The target is a bacterial C4-type zinc ribbon domain-containing protein.

Target sequence: MVEGESDERKKSREEVEIINEIKQIDELLSRFERILEELSENGLPEEEVEMILQELRDISSGKENLVTRIRRQIRNLYERFYERYRESAITTINADGFCQACFVRATPRQVADIKTGRKLVFCESCGRILIWRGEDNEKD

Starting nanobody, numbered sequentially along the chain: QLQLVESGGGLVQAGGSMRLSCAASRNIAYANVGWHRQAPGKQRELVAKIETRVDDYADSVKGRFTISRDNTKNTVYLQMNSLKVEDTAVYYCAAADEEQGRSYWGQGTQVTVSS

Predicted complex (target, then binder):
């Protein structure tokens, strides 16, 4: 029983899970976008271009459902970063706690919060949402 | 394993220009690469970073410094113009290896700006 956990903490934990899913989707979108760029440079048949574009649309539609489930403040921040940074709008820390976008170290408390997935943490240098992907992820 | 080697540092007069190089031991075309600096007695700070699609700069160097990447040489550059005495620092290159979950740092190159 999770007594004493506030509604705010539950919402933050759920948001961490959603943010992790969005990151995976953003990486997939980036991969398809790179494929499309390479094919366009090499003279791709229009049918193959349209197939890739349709995959991008489907993936983007799935992401929209996730984005609407996070708090508006966080959604607005994410969308601003996505417009500029695409797949790097959400970034990771490494095992030593360094932000992988700007290489500034999170505090030990922030690293603990990030690795447990209890709440969203933002890089103090670049402002991006930080997540953990390492093998030493604490199991829920 | 990624090795980074900085070069191009040295002594320069205020108002001058200098270009730093960060040579990587393997392909970094899609890596996040940053230049940091550490002045005596200060914390290391991000100066500029380059990602696949964008570059970004600390406010203190915006308009004076330019980061760029040459993927055929696995090298990232920092062009520093209109140098000021407060730009004096050891400059470090860093890159992220997303597959390993690791950041790699070079050993640094000294930049000294004299008045």
């Amino acid at each position: 029983m999770v007594e004493g956990e506030s509604d705010e903490r539950k919402k933050s934990r759920e948001e961490v899970e959603i943010i992790n899913e969005i990151k995976q989707i953003d990486e997939l979108l980036s991969r398809f976008e790179r494929i499309l760029e390479e094919l366009s440079e090499n003279g791709l048949p229009e049918e193959e271009v349209e197939m890739i574009l349709q995959e991008l649309r489907d993936i983007s539609s799935g992401k929209e459902n996730l984005v609407t489930r996070i708090r508006r403040q966080i959604r607005n921040l994410y969308e601003r970063f996505y417009e500029r940074y695409r797949e790097s709008a959400i970034t990771t820390i490494n095992a030593d706690g360094f932000c992988q976008a700007c290489f500034v170290r999170a505090t030990p408390r922030q690293v603990a919060d990030i690795k447990t997935g209890r709440k969203l943490v933002f890089c103090e240098s670049c402002g991006r949402i930080l997540i953990w992907r390492g093998e030493d992820n604490e199991k829920d | 394993q990624l090795q980074l080697v900085e070069s191009g540092g040295g002594l320069v007069q205020a108002g001058g220009s200098m270009r730093l190089s960060c040579a990587a031991s393997r392909n970094i075309a899609y890596a996040n690469v940053g230049w940091h600096r550490q002045a005596p007695g200060k914390q290391r700070e991000l100066v500029a970073k380059i990602e696949t699609r964008v570059d970004d700069y600390a406010d203190s160097v915006k308009g004076r410094f330019t980061i760029s990447r040459d993927n055929t040489k696995n090298t990232v550059y920092l062009q520093m113009n209109s140098l000021k005495v407060e730009d004096t620092a050891v400059y470090y290159c860093a890159a992220a290896d997303e597959e390993q979950g690791r950041s790699y740092w070079g050993q640094g190159t000294q930049v000294t700006v004299s008045s």

All structures and effects are computed rather than measured, with each outcome drawn from a comparison of predicted interfaces.

The first variant combines p.Glu51Asp in CDR2 with p.Ser103Asp in CDR3 and is predicted to bind more weakly than the starting design, which remains the reference. Binder Glu51 originally forms a salt bridge with target Arg128 and rests against Tyr85, while binder Ser103 hydrogen-bonds to target Asn94 and Gln100 beside Phe103. The variant cannot be placed reliably. A shorter reach toward the arginine or a new charge near the phenyl ring could be responsible.

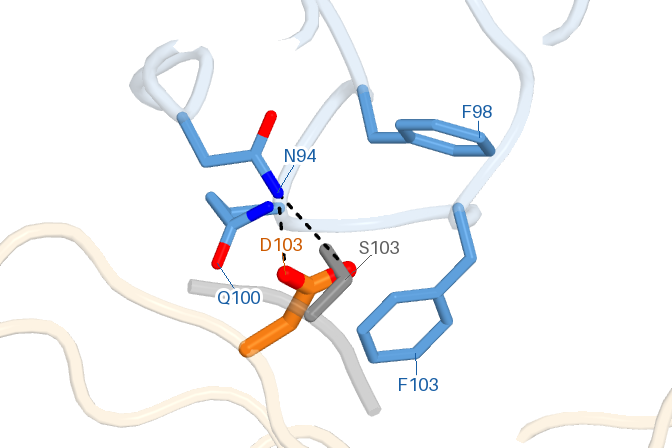
The p.Ser103Asp edit beside target Asn94, Phe98, Gln100 and Phe103, with the old side chain gray, the new one orange and target residues blue. Each close-up shows one of several predicted models, with close polar atoms joined by dashes; a bond that most other predictions lack is treated as absent in the text.

Pairing p.Asn32Glu in CDR1 with p.Ala96Met in CDR3 is expected to reduce affinity greatly. In the reference, binder Asn32 hydrogen-bonds to the backbone of target Gln100, and binder Ala96 lies against target Gln100 and Phe103. Both replacements are longer and may crowd this loop, although the variant's own binding geometry is uncertain.

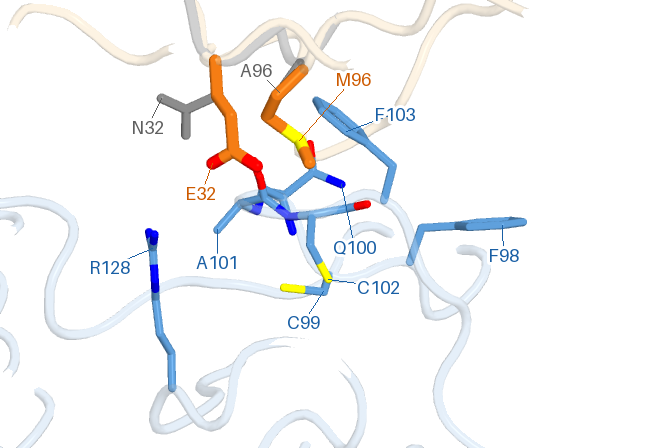
The p.Asn32Glu and p.Ala96Met edits laid onto the reference pose, with target residues Phe98 to Phe103 and Arg128.

With p.Tyr30Trp in CDR1, the design is inferior by the score. Binder Tyr30 leans on Arg34 in a target helix. Tryptophan can also stack against arginine, but no dependable arrangement emerges for this variant, leaving the loss unexplained.

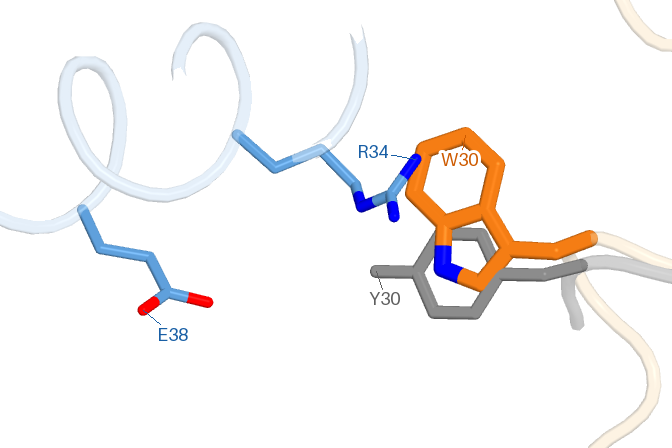
The p.Tyr30Trp edit near target Arg34 and Glu38.

The CDR2 edit p.Lys49Met is expected to enhance affinity and is carried forward. Binder Lys49 contacts target Cys102 but brings its positive charge close to target Arg128. Methionine preserves the cysteine contact with a neutral chain of similar length, so the gain probably reflects relief of repulsion.

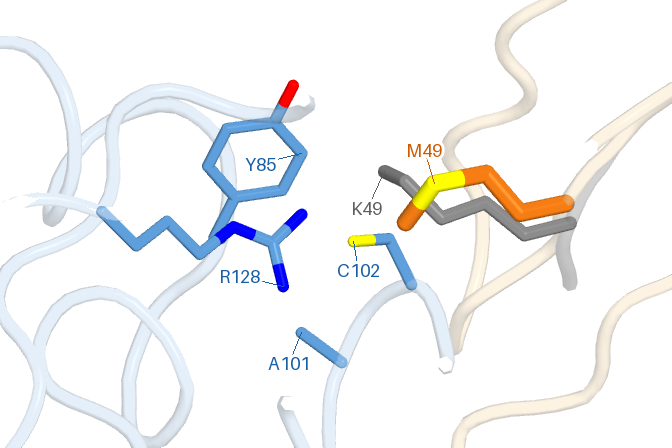
The p.Lys49Met edit among target Tyr85, Ala101, Cys102 and Arg128.

At the same position, p.Met49Gly is predicted to bind more weakly than the new reference. The contact with target Cys102 disappears, and glycine finds no lasting partner. Neutrality alone therefore seems insufficient without a side chain that reaches the loop.

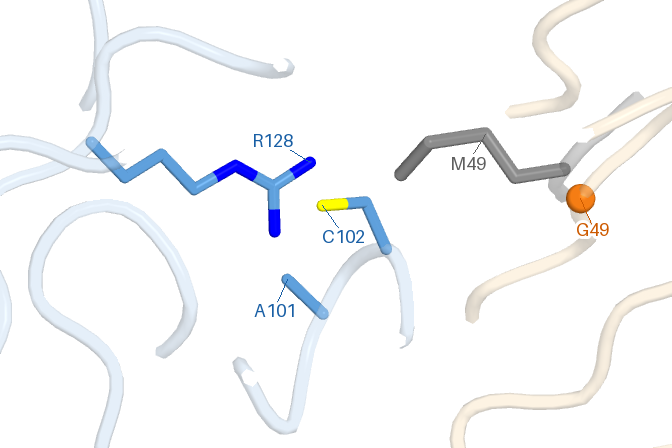
The p.Met49Gly edit with target Ala101, Cys102 and Arg128.

The variant carrying p.Ala94Ile in CDR3 is expected to be a much weaker binder. The methyl group of binder Ala94 sits against target Phe103, where a larger, branched side chain may not fit. This is an inference from the reference, since the variant has no well-defined placement.

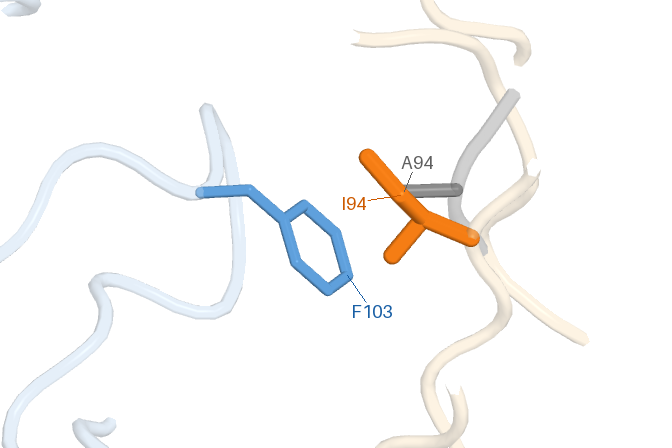
The p.Ala94Ile edit next to target Phe103.

Together, the CDR1 edits p.Tyr30Trp and p.Val33Ile are inferior by the score. Binder Tyr30 contacts target Arg34, whereas binder Val33 only grazes target Phe103. The new contacts cannot be assigned with confidence, but isoleucine evidently does not undo the loss seen with tryptophan alone.

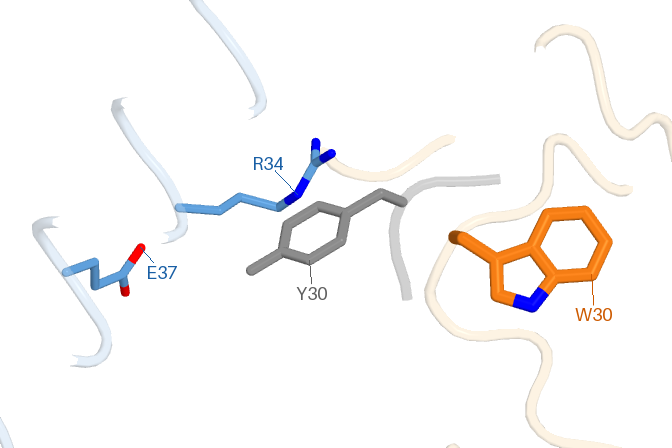
The p.Tyr30Trp edit near target Arg34 and Glu37.

A variant with p.Val33Thr in CDR1 and p.Asp55Thr in CDR2 is predicted to bind more tightly and becomes the reference. Binder Thr33 remains at the margin of target Phe103, and binder Thr55 uses its backbone to hydrogen-bond with target Arg84, just as aspartate does. These unchanged contacts neither explain the gain nor show which edit supplies it.

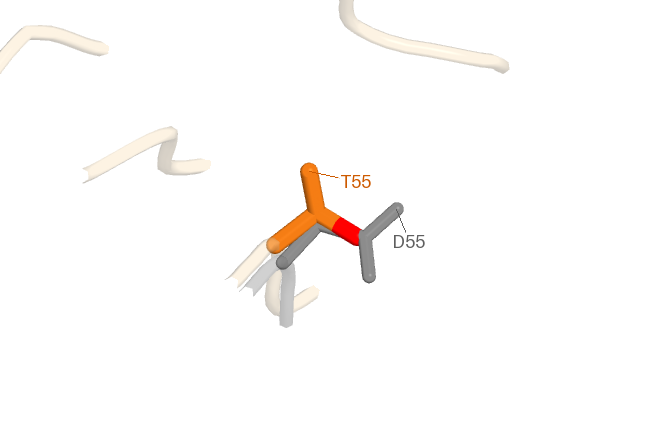
The p.Asp55Thr edit, with no target residue near enough to draw.

Combining p.Ala96Val and p.Glu98Leu in CDR3 is expected to reduce affinity sharply. In the current reference, binder Glu98, though near the like-charged target Glu27, forms a salt bridge with target Lys23, lies against Thr91 and hydrogen-bonds to both the backbone and side chain of Thr92. A leucine side chain cannot supply these polar bonds, and valine may crowd target Gln100 and Phe103 where binder Ala96 fits. Either could matter, as the modelled complex is too uncertain to interpret.

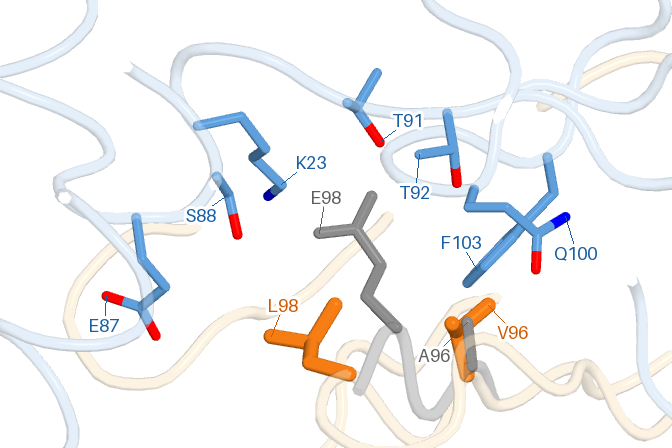
The p.Glu98Leu and p.Ala96Val edits with target residues including Lys23, Thr91, Thr92, Gln100 and Phe103.

The variant bearing p.Met49Lys in CDR2 and p.Gln100Ile in CDR3 is far inferior by the score. Lysine keeps the contact with target Cys102 but returns a positive charge to the vicinity of Arg128, and binder Asn32 loses its packing against target Ala101. Binder residue 100 merely brushes target Asn137 in either form. The earlier single edit at position 49 implicates lysine, although isoleucine may add to the loss.

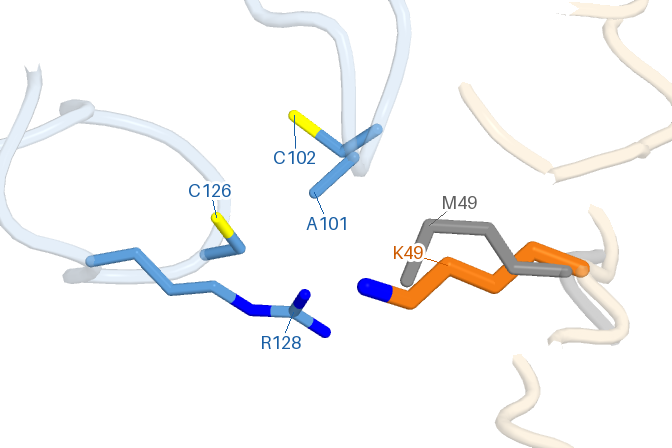
The p.Met49Lys edit among target Ala101, Cys102, Cys126 and Arg128.

Introducing p.Arg102Tyr in CDR3 gives what is expected to be a stronger binder, and the edit is retained. Arginine's hydrogen bond to the backbone of target Asn137 gives way to a glancing contact with target Gln100. Elsewhere, hydrogen bonds appear between binder Glu51 and target Ser88 and between binder Ser103 and target Gln100, suggesting an indirect benefit from how the nanobody settles.

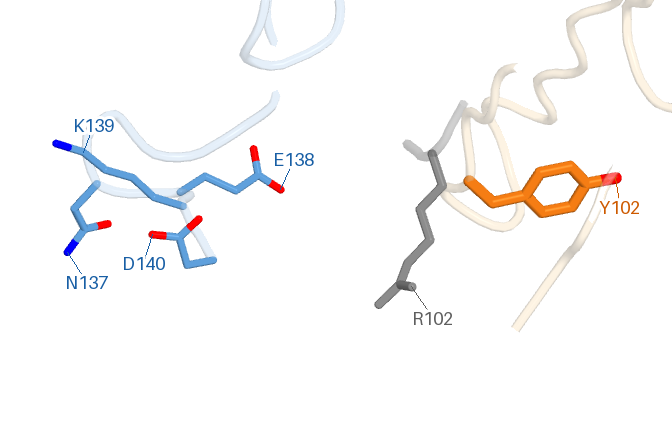
The p.Arg102Tyr edit beside target Asn137, Glu138, Lys139 and Asp140.

With p.Asp56Gln in CDR2, the nanobody is predicted to bind much more weakly. Binder Asp56 forms a salt bridge with target Arg84 and both hydrogen-bonds to and rests against Tyr85. Glutamine keeps only the hydrogen bond, and neighbouring binder Thr55 loses its backbone bond to target Arg84. The negative charge appears to anchor this stretch of CDR2 to the target helix.

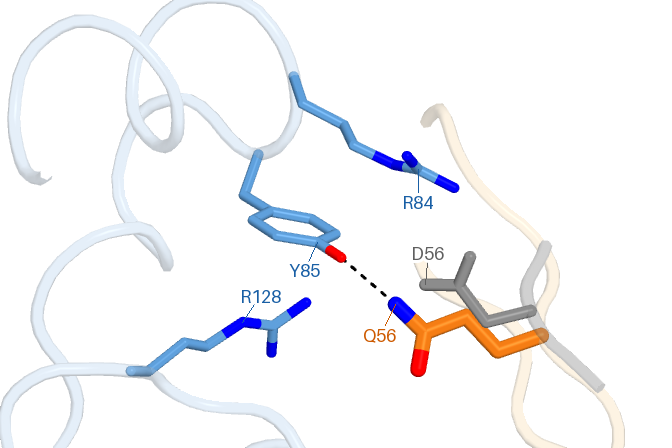
The p.Asp56Gln edit with target Arg84, Tyr85 and Arg128.

The CDR3 pair p.Ala96Gly and p.Ser103Ile is superior by the score, and both edits enter the reference. Binder position 103 trades hydrogen bonds to target Asn94 and Gln100 for packing against target Phe98, Gln100 and Phe103, while glycine gives up most of alanine's contact with the latter two. Binder Asn32 now bonds to the backbone of target Ala101 instead of packing against that residue, and binder Met49 reaches target Phe103. Binder Glu99 loses a salt bridge to target Arg34, and binder Trp105 loses contact with target Phe98. Isoleucine plausibly suits the aromatic patch, with glycine making room, but their contributions are not separated.

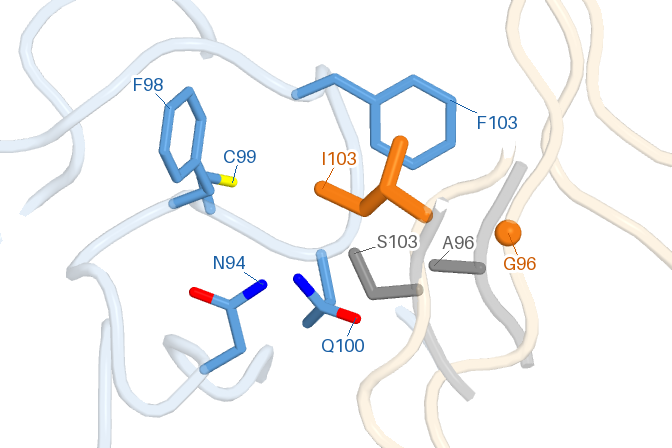
The p.Ser103Ile and p.Ala96Gly edits with target Asn94, Phe98, Cys99, Gln100 and Phe103.

Applying p.Met49Asp in CDR2 and p.Tyr102Asp in CDR3 is expected to reduce affinity. Where binder Met49 lies against target Cys102 and Phe103, aspartate only skims Ala101 and Cys102, and the bond from binder Asn32 to target Ala101 is lost. Binder position 102 stays peripheral to target Gln100. Lost packing is a likely cause, and no salt bridge to target Arg128 appears in compensation.

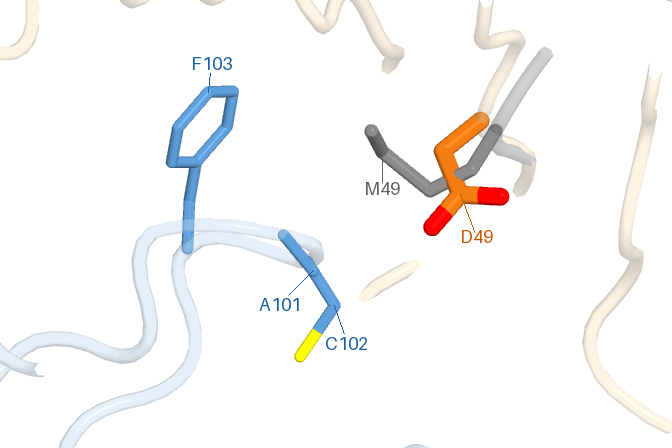
The p.Met49Asp edit beside target Ala101, Cys102 and Phe103.

On this reference, p.Tyr30Trp is expected to leave affinity about the same, and it is not adopted. The contact with target Arg34 goes without a stable replacement, and binder Asn32 loses its bond to target Ala101. The contacts do not reveal why an edit that is unfavorable in the starting design is tolerated here.

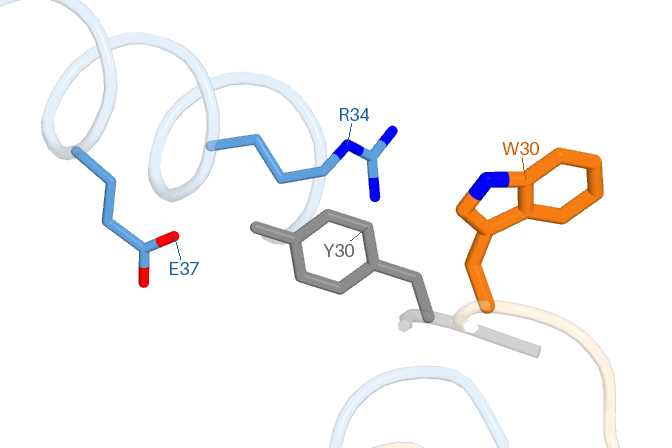
The p.Tyr30Trp edit alongside target Arg34 and Glu37.

A design with p.Ala95Met and p.Gly96Leu in CDR3 is expected to be a weaker binder. Binder position 95 hardly meets target Phe103 before or after, while leucine adds packing against target Gln100 and Phe103. However, binder Asn32 loses its bond to target Ala101, and binder Glu98 loses both its salt bridge to target Lys23 and its proximity to Glu27. The extra bulk may displace neighbouring contacts.

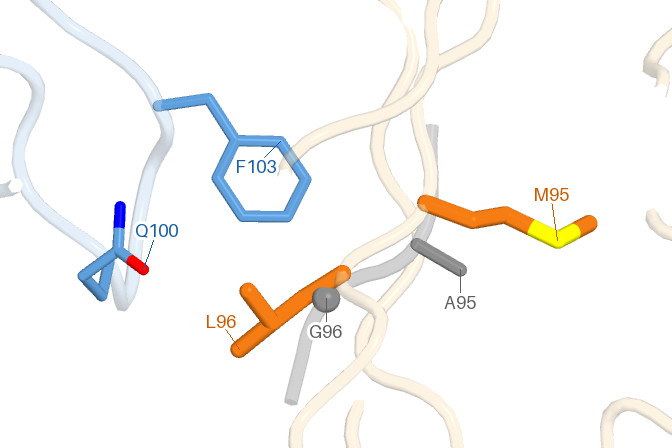
The p.Gly96Leu and p.Ala95Met edits near target Gln100 and Phe103.

The CDR3 edit p.Gly101Pro is roughly equivalent by the score, so the reference stands. Proline rests against target Asn94 and Gln100, which glycine scarcely reaches, and its backbone hydrogen-bonds to that asparagine. Meanwhile, binder Glu98 loses its links to target Lys23 and the Thr92 backbone, along with its unfavorable approach to Glu27. The gains and losses may cancel.

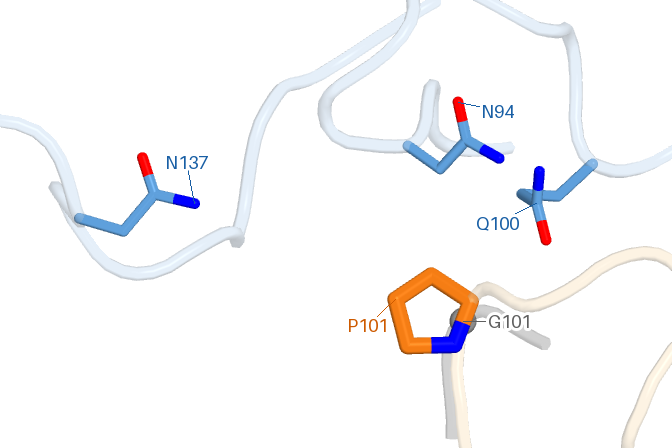
The p.Gly101Pro edit with target Asn94, Gln100 and Asn137.

The p.Met49Trp variant in CDR2 is predicted to bind more weakly. Tryptophan contacts target Cys126 instead of Cys102 and Phe103, and binder Asn32 again loses its bond to target Ala101. The rigid ring seems unable to occupy the space that flexible methionine fills.

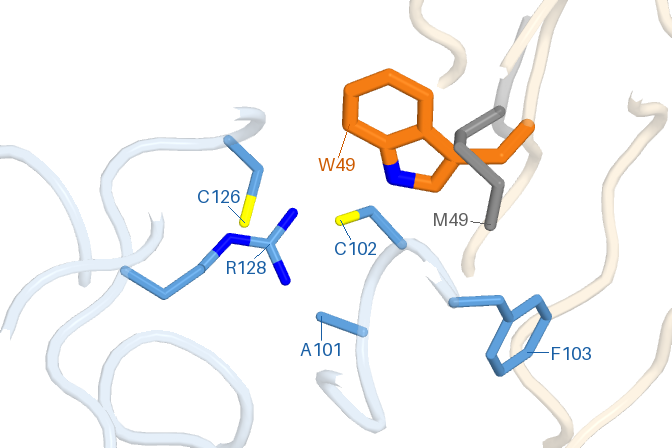
The p.Met49Trp edit among target Ala101, Cys102, Phe103, Cys126 and Arg128.

The highest-ranked design carries p.Val33Thr, p.Lys49Met, p.Asp55Thr, p.Ala96Gly, p.Arg102Tyr and p.Ser103Ile. It is predicted to bind far more tightly than the starting nanobody, through a confidently modelled interface.

Final sequence: QLQLVESGGGLVQAGGSMRLSCAASRNIAYANTGWHRQAPGKQRELVAMIETRVTDYADSVKGRFTISRDNTKNTVYLQMNSLKVEDTAVYYCAAGDEEQGYIYWGQGTQVTVSS

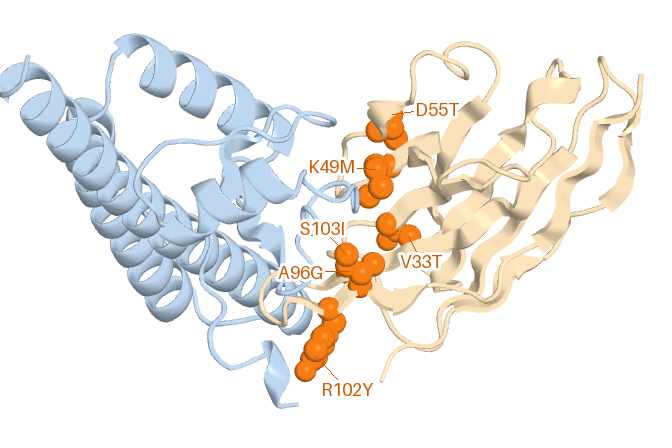
The whole final complex, with the target pale blue, the binder pale orange and side chains that differ from the start as orange spheres.

Against this target, the predictions favor nonpolar coverage of the loop spanning Phe98 to Phe103. Binder Met49, Ala94, Ile103 and framework His36 and Trp105 surround target Phe103, while binder Asn32 and His36 hydrogen-bond to the loop's backbone. Position 49 does best with a flexible, neutral side chain of methionine's size, and position 94 with a small one. Paired edits also point to a minimal residue at 96 and a hydrophobic one at 103, and tyrosine outranks arginine at 102 despite little direct contact.

Around this core, the predictions favor acidic binder residues facing basic target residues: Asp56 with Arg84 most clearly and, on evidence from paired edits, Glu51 with Arg128 and Glu98 with Lys23. They disfavor shortening or neutralizing these acids, placing a positive charge beside target Arg128, and adding bulk at binder positions 94 and 96.